Designing a minibinder for a Verrucomicrobiota TetR family regulator

The target was a TetR family transcriptional regulator from Verrucomicrobiota, possibly a single domain of it.

Target sequence: MTEKSNKKALIVEVASKLFFEQGYHVTGIKQIIEAADIAKGTFYSHFKSKEELGLEWLRLGHDQWVVCRNKYLDEVGDDPEAQLIALFDYLAQGSKACNYRGCAFINTLAESPDLGCPMRKAIQDYKRGFLAFIRSLVDKRLPNANDEEREQRAGAIYLLFEGATVASQSFCKTGPIDIAKRQVSAILSH

Starting binder sequence: SRRERRLREALERAIRRITDPDVIEAIREALRRGNEGLALYILVFSQGLPLDVAEAYAERLRR

Folding the sequences together gives this model.
Amino acid sequence: MTEKSNKKALIVEVASKLFFEQGYHVTGIKQIIEAADIAKGTFYSHFKSKEELGLEWLRLGHDQWVVCRNKYLDEVGDDPEAQLIALFDYLAQGSKACNYRGCAFINTLAESPDLGCPMRKAIQDYKRGFLAFIRSLVDKRLPNANDEEREQRAGAIYLLFEGATVASQSFCKTGPIDIAKRQVSAILSH
Amino acid sequence: SRRERRLREALERAIRRITDPDVIEAIREALRRGNEGLALYILVFSQGLPLDVAEAYAERLRR
Repeated sequence: MTEKSNKKALIVEVASKLFFEQGYHVTGIKQIIEAADIAKGTFYSHFKSKEELGLEWLRLGHDQWVVCRNKYLDEVGDDPEAQLIALFDYLAQGSKACNYRGCAFINTLAESPDLGCPMRKAIQDYKRGFLAFIRSLVDKRLPNANDEEREQRAGAIYLLFEGATVASQSFCKTGPIDIAKRQVSAILSH
Repeated sequence: SRRERRLREALERAIRRITDPDVIEAIREALRRGNEGLALYILVFSQGLPLDVAEAYAERLRR
């Protein structure tokens, strides 16, 4: 039982590294089994499919990213505009630390052409949660603006964050993120 | 406890595996500046540690 529990955690750890570094679809179960040094039967005792493991990878990555994000933002204090700006600093430092590999969600969406696929639906839910997080900071910054105004500004900041992620990945540098960061105050003003 | 033993063993493996002085210094610098979120980000996403092991590693390195 303890050894079985340790094997599941090992499978997730090995697979998470492979999925992120080389991509979800190119990573086969055989590669994961070999890297984890386990039997094929052991893999299937924990996961019915690669997709089940992929969903766990995305969930764990999202939950851990949110924890790290919130700790980072808490360190700059309570000002919602300062926190929105710091979100881009978080992106820049994280992108550099991961050699500009990009966002696992964005990369995986590019591999998943089927709108009905369970992994696409999970990513959509996580991105809605992130947009809602940005909106909560915009609400605090602009308490007297109407709902449509706050929605548009939160959407603009969200799109800047997504675009900055992709551009930083494309050019292997943080410059695009710095450009996006500098737009946050203007978006919140008008 | 069983959880504590697993965490200690995983931490020992992480210490042996993470040997790049540039990585270790980046983590130390983040912690020195009070930037725990960045330190954990590096440990989890760049070095592949589970979050609970990353937290233990950061605590060990902070001392």

All structures and binding outcomes here were computed by a model, and none was measured.

Trial 1. With S changed to G at position 46, in the binder's third helix, the complex was predicted to form less readily. S46 had hydrogen-bonded to the backbone of target A97, whereas glycine only grazed the target's F20 and C98. Losing the serine hydroxyl probably cost more than a new salt bridge from binder R13 to target E13 repaid.

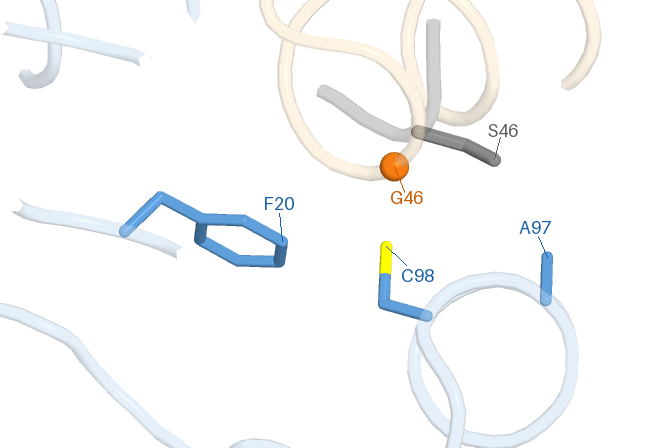
S to G at position 46 near target F20, A97 and C98, with the old side chain gray, the new one orange and target residues blue. Throughout, dashed lines are the polar contacts of just the one model drawn; the discussion ignores those that don't recur across predictions.

Trial 2. Swapping L to G at position 38, also in helix 3, severely compromised predicted affinity. The leucine had rested against the target's Y72 and Q93, and without it the model found no reliable binding arrangement. Glycine offers no side chain to bury and tends to loosen helices, and either could have mattered.

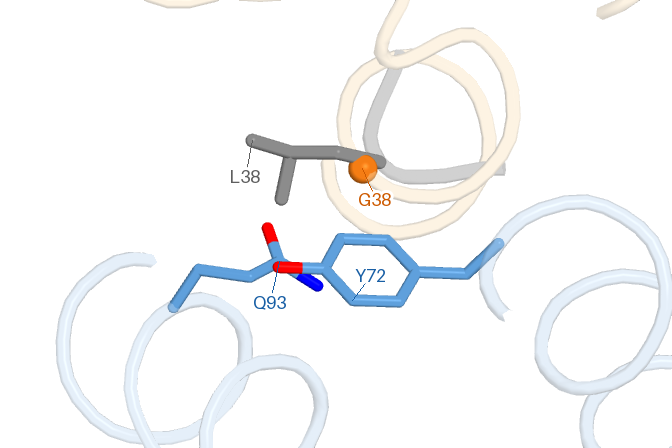
L to G at position 38, with target Y72 and Q93.

Trial 3. The computed effect of E to R at position 36 was strongly detrimental. In helix 3, E36 had lain against target K71, a natural partner for an acid. With arginine the binder could not be placed with confidence, perhaps because the swap brought positive charges together.

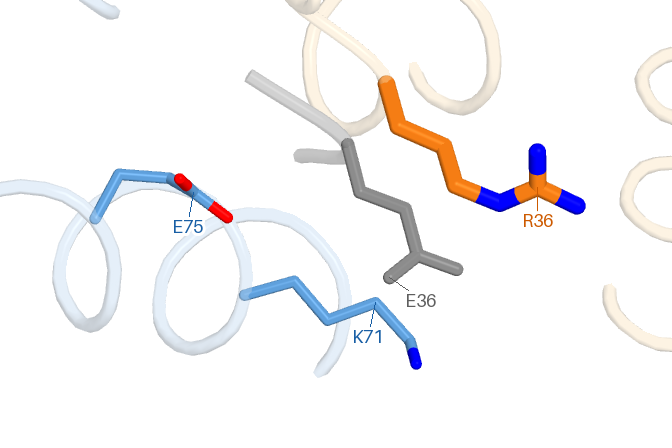
E to R at position 36, with target K71 and E75.

Trial 4. The variant with L to M at position 51, in helix 4, was predicted to bind better and became the incumbent. Methionine kept leucine's packing against target Q64 and V67 but lacked its backbone hydrogen bond to Q64. Elsewhere, binder Y41 gained contact with target C68, and binder R17 lost its salt bridge to target E13. The more flexible side chain may have let helix 3 settle differently, though these mixed changes gave no clear explanation.

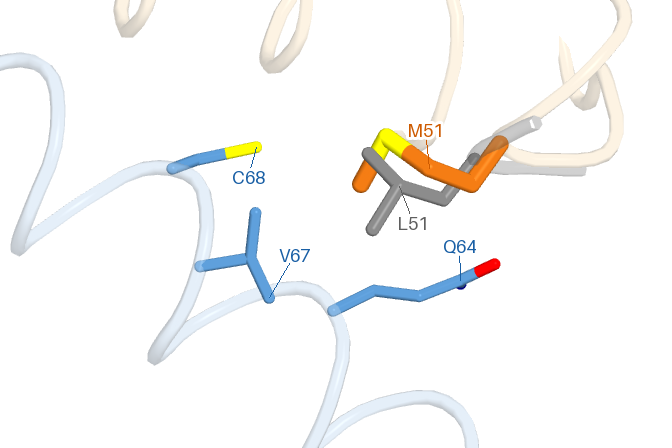
L to M at position 51, with target Q64, V67 and C68.

Trial 5. Relative to the incumbent, F to A at position 45 was expected to harm binding. From helix 3, the phenylalanine ring had covered the target's G61, Q64 and W65, while alanine merely brushed target F20. Binder Y41 also lost target G94, and binder E36 lost target K71. New salt bridges from binder R13 and R17 to target E13 apparently could not replace the ring's packing.

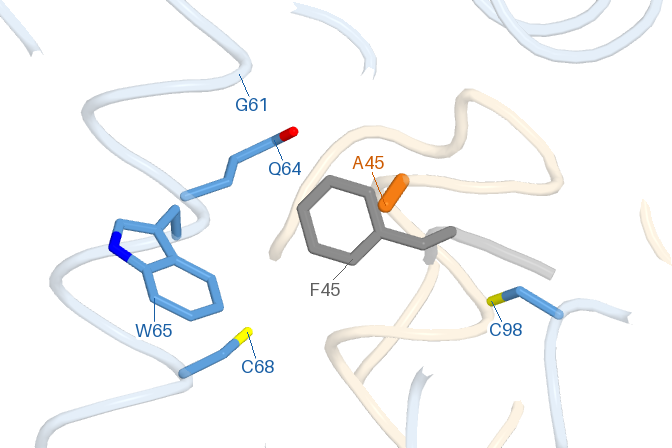
F to A at position 45, with target G61, Q64, W65, C68 and C98.

Trial 6. Changing R to A at position 3 rendered the binder less potent in the model. This position in helix 1 had no lasting contact with the target before or after. Binder E36 lost its salt bridge to target K71, while binder R17 paired with target E13 and the backbone of binder M51 bonded to target Q64. These distant shifts did not readily explain the decline.

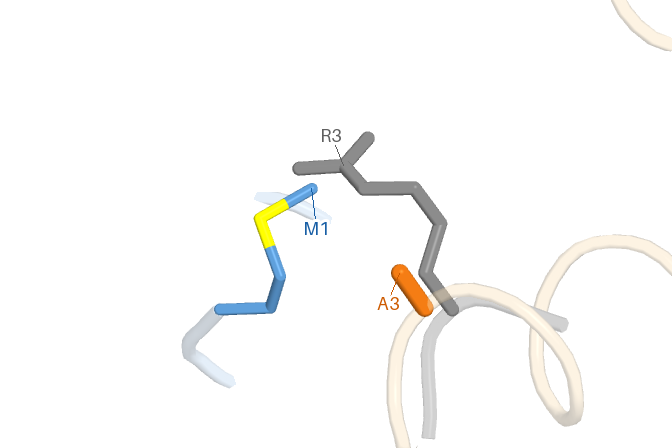
R to A at position 3, with target M1.

Trial 7. With R changed to V at position 3, the complex was predicted to form about as readily, and the incumbent stayed. Valine likewise made no persistent target contact, and the same bonds appeared at binder R17 and M51. Its tolerance suggested that arginine's charge was not essential here.

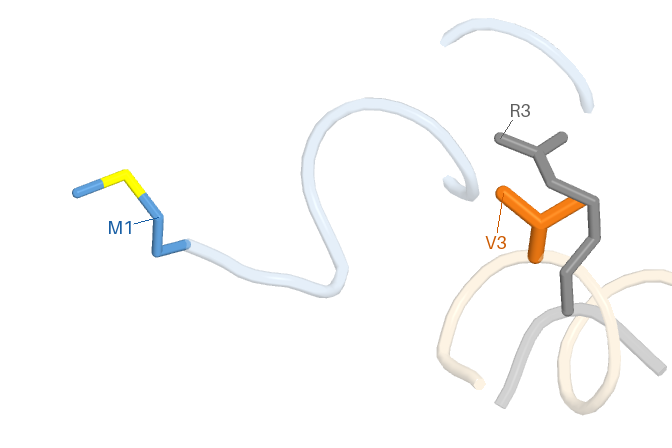
R to V at position 3, with target M1.

Trial 8. The swap of L to R at position 38 sharply reduced predicted affinity. Leucine's fit against target Y72 and Q93 gave way to a complex with no dependable pose. Since both glycine and a long, charged side chain fared badly, the site seemed to need nonpolar bulk.

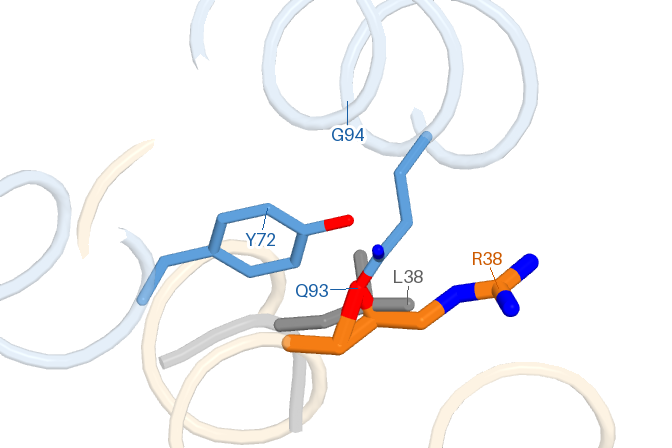
L to R at position 38, with target Y72, Q93 and G94.

Trial 9. The modelled effect of N to L at position 35, in the loop before helix 3, was roughly neutral, so it was not kept. Leucine leaned on target Y72 as asparagine had. Binder R33 gained a hydrogen bond to target Q93, and the backbone of binder G37 gained one to target E75. Meanwhile binder E36 left target K71 and approached the like charge of E75, so gains and losses may have cancelled.

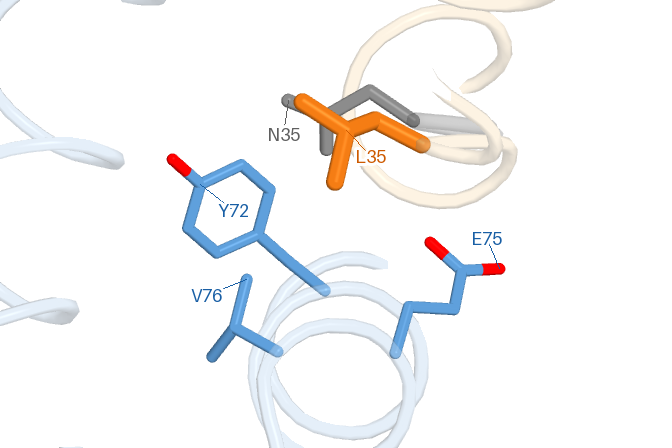
N to L at position 35, with target Y72, E75 and V76.

Trial 10. The variant with Y to H at position 41, in helix 3, bound better in the prediction and became the incumbent, retaining M51. Histidine preserved tyrosine's contacts with target C68, Y90 and G94, gave up C98, and added a hydrogen bond to Y90. The smaller ring plausibly suited the site by supplying a polar partner while still packing. Binder R6 also reached target N6, and M51 gained a backbone bond to target Q64.

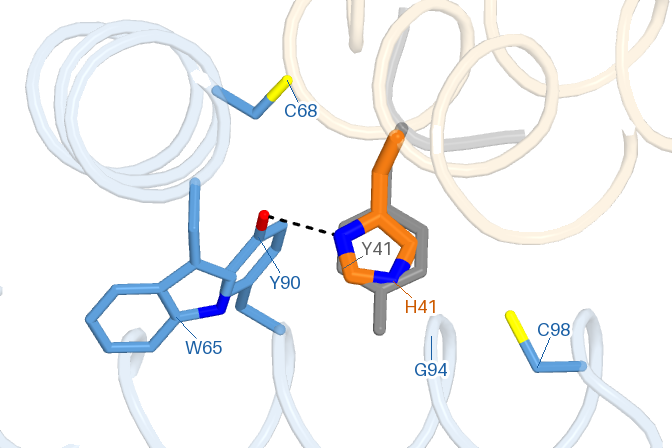
Y to H at position 41, with target W65, C68, Y90, G94 and C98.

Trial 11. R to E at position 2 was predicted to be about neutral for binding, and the incumbent stood. Neither residue at this spot in helix 1 held a contact with the target, which probably explained why reversing the charge mattered so little.

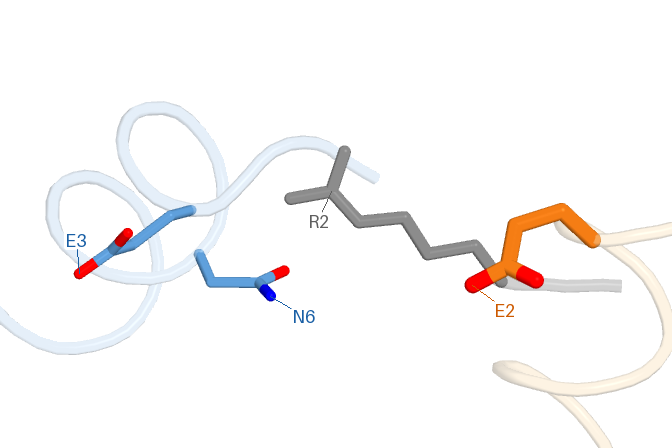
R to E at position 2, with target E3 and N6.

Trial 12. Changing G to K at position 37, in helix 3, left the binder far less potent by prediction. Glycine had sat in faint contact with the target's C68, K71, Y72, E75 and Y90. Lysine packed against Y72 and formed a salt bridge with E75, but binder N35 lost Y72 and binder E36 lost its backbone bond to E75. Despite further new contacts elsewhere, the long side chain probably crowded a place where the helix needed to approach closely.

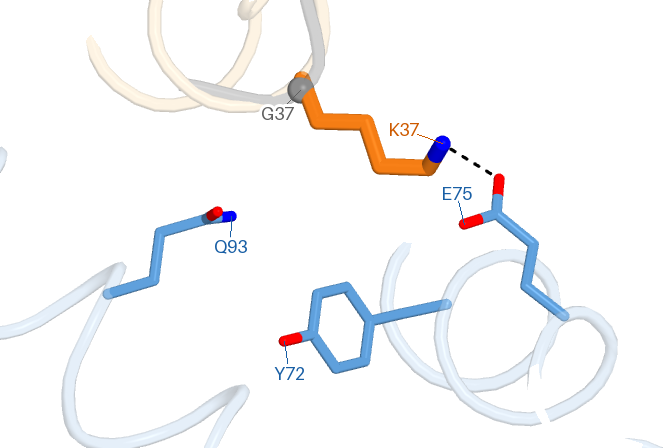
G to K at position 37, with target Y72, E75 and Q93 and the old binder superimposed on the new pose.

Trial 13. With P changed to F at position 50, in the loop before helix 4, the complex was predicted to form much less readily. Proline had nestled against target E13, which phenylalanine hardly reached, and the binder moved on the target. Binder L49 picked up target S16 and L60, while binder L40 lost target K71. Proline's rigid ring may have held the loop in a shape that supported the original seating.

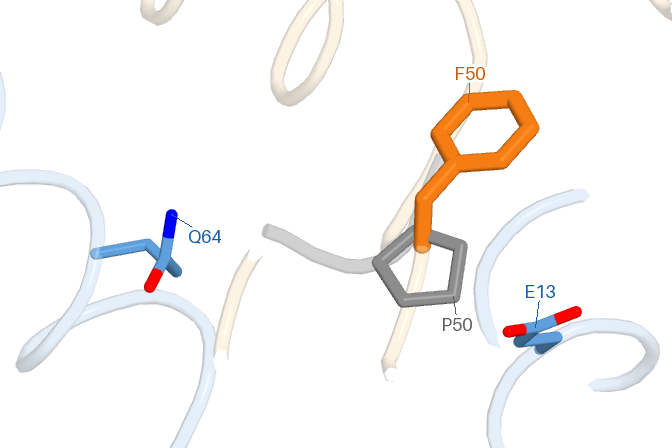
P to F at position 50, with target E13 and Q64.

Trial 14. The swap of S to K at position 46 lowered predicted affinity. Lysine gave up the hydrogen bond to target A97's backbone and only skimmed the target's K17, A97, C98 and N99. Like the glycine result, this pointed to the value of a short hydrogen-bond donor.

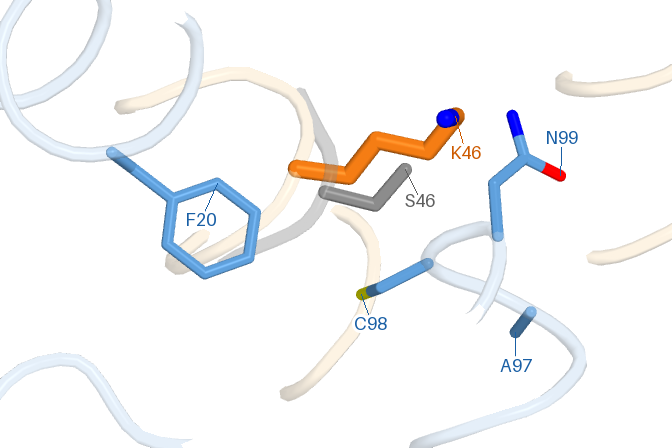
S to K at position 46, with target F20, A97, C98 and N99.

Trial 15. The computed effect of N to Q at position 35 was favorable, and this variant, retaining H41 and M51, became the incumbent. Glutamine lay against target Y72 just as asparagine had. Binder R17 moved away from the like-charged target K17, but binder E36 came near target E75, and binder R6 and P50 lost their packing on the target. The contacts did not clearly account for the gain.

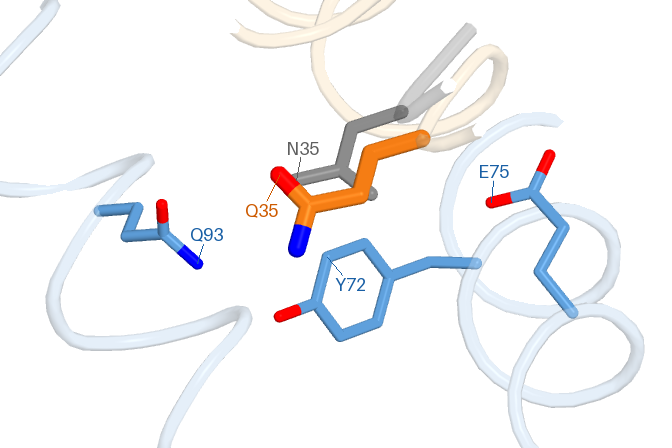
N to Q at position 35, with target Y72, E75 and Q93.

Trial 16. The variant with M to L at position 51 was predicted to bind about the same, so methionine stayed. Leucine packed on the same target Q64 and V67 and restored the backbone bond to Q64, while binder H41 lost target C68. Methionine's earlier advantage may therefore have depended on the surrounding sequence.

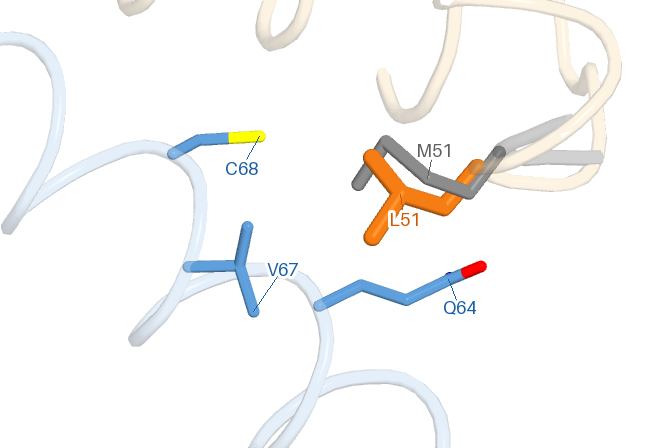
M to L at position 51, with target Q64, V67 and C68.

Trial 17. Against the incumbent, F to I at position 45 was expected to weaken binding. Isoleucine kept target W65 and reached F20, but left G61 and Q64. Binder H41 lost target G94, and binder S46 traded its bond to target A97 for packing on C98. Together with the alanine result, this suggested that the site favored a broad, flat ring over a merely hydrophobic side chain.

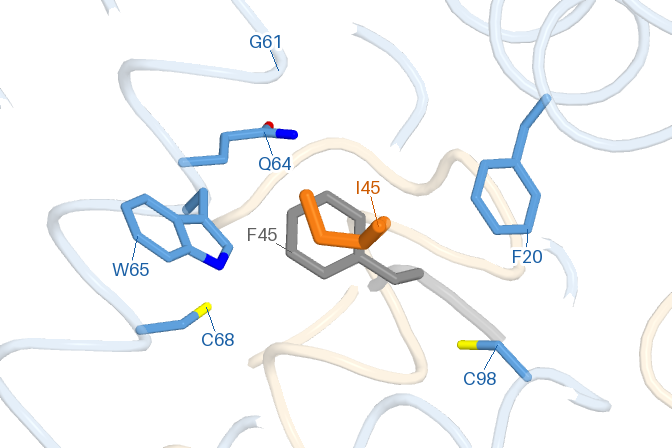
F to I at position 45, with target F20, G61, Q64, W65, C68 and C98.

Trial 18. Changing E to D at position 36 made the binder neither more nor less potent in the model, and the incumbent remained. Aspartate kept the backbone hydrogen bond to target E75, stayed near that residue's negative charge, and added packing against target K71. Either acid seemed acceptable where arginine had not been.

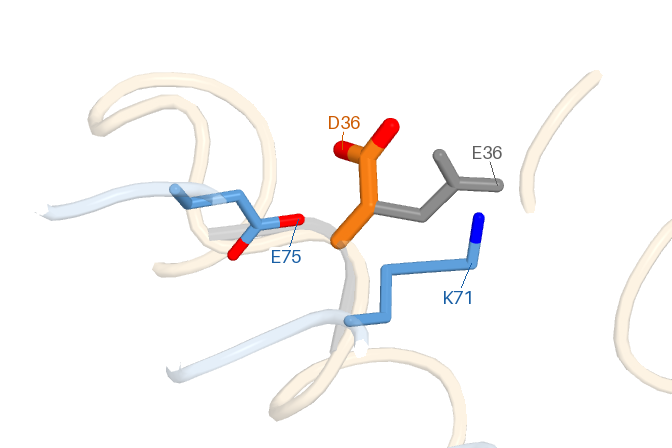
E to D at position 36, with target K71 and E75.

The best design overall came from trial 15 and carried L to M at position 51, Y to H at position 41 and N to Q at position 35. It was predicted to bind far better than the starting design, with a confidently modelled interface.

Final binder sequence: SRRERRLREALERAIRRITDPDVIEAIREALRRGQEGLALHILVFSQGLPMDVAEAYAERLRR

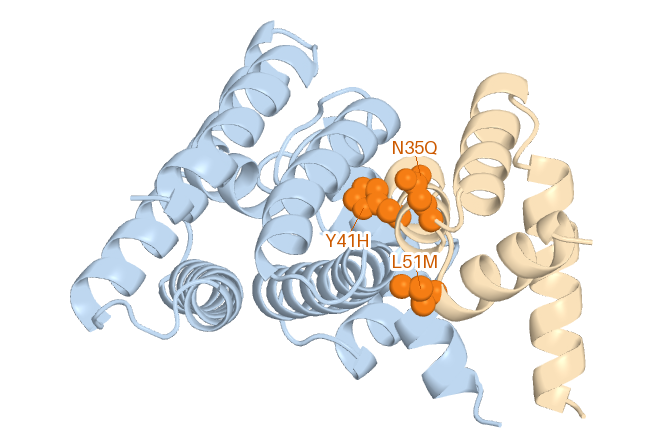
The whole final complex, with the target pale blue, the binder pale orange and the side chains that differ from the start as orange spheres.

The predictions favored an interface carried by the binder's third helix. They preferred nonpolar leucine at 38 against target Y72 and Q93, a ring able to hydrogen-bond to target Y90 at 41, an aromatic ring at 45 over target G61, Q64 and W65, and serine at 46 for the backbone of target A97. Binder L40, I42 and V44 packed against target K71, A97 and Q64 respectively, but were never varied. Around this core, the model favored glutamine at 35, an acid at 36, glycine at 37, proline at 50, and methionine or leucine at 51.

The changes to avoid, by prediction, were basic residues at binder positions 36, 37, 38 and 46, removing the side chain at 38 or 46, smaller aliphatic residues at 45, and phenylalanine at 50. Swaps at the binder's N-terminus brought no gain, and new salt bridges did not make up for disturbing the close fit of helix 3.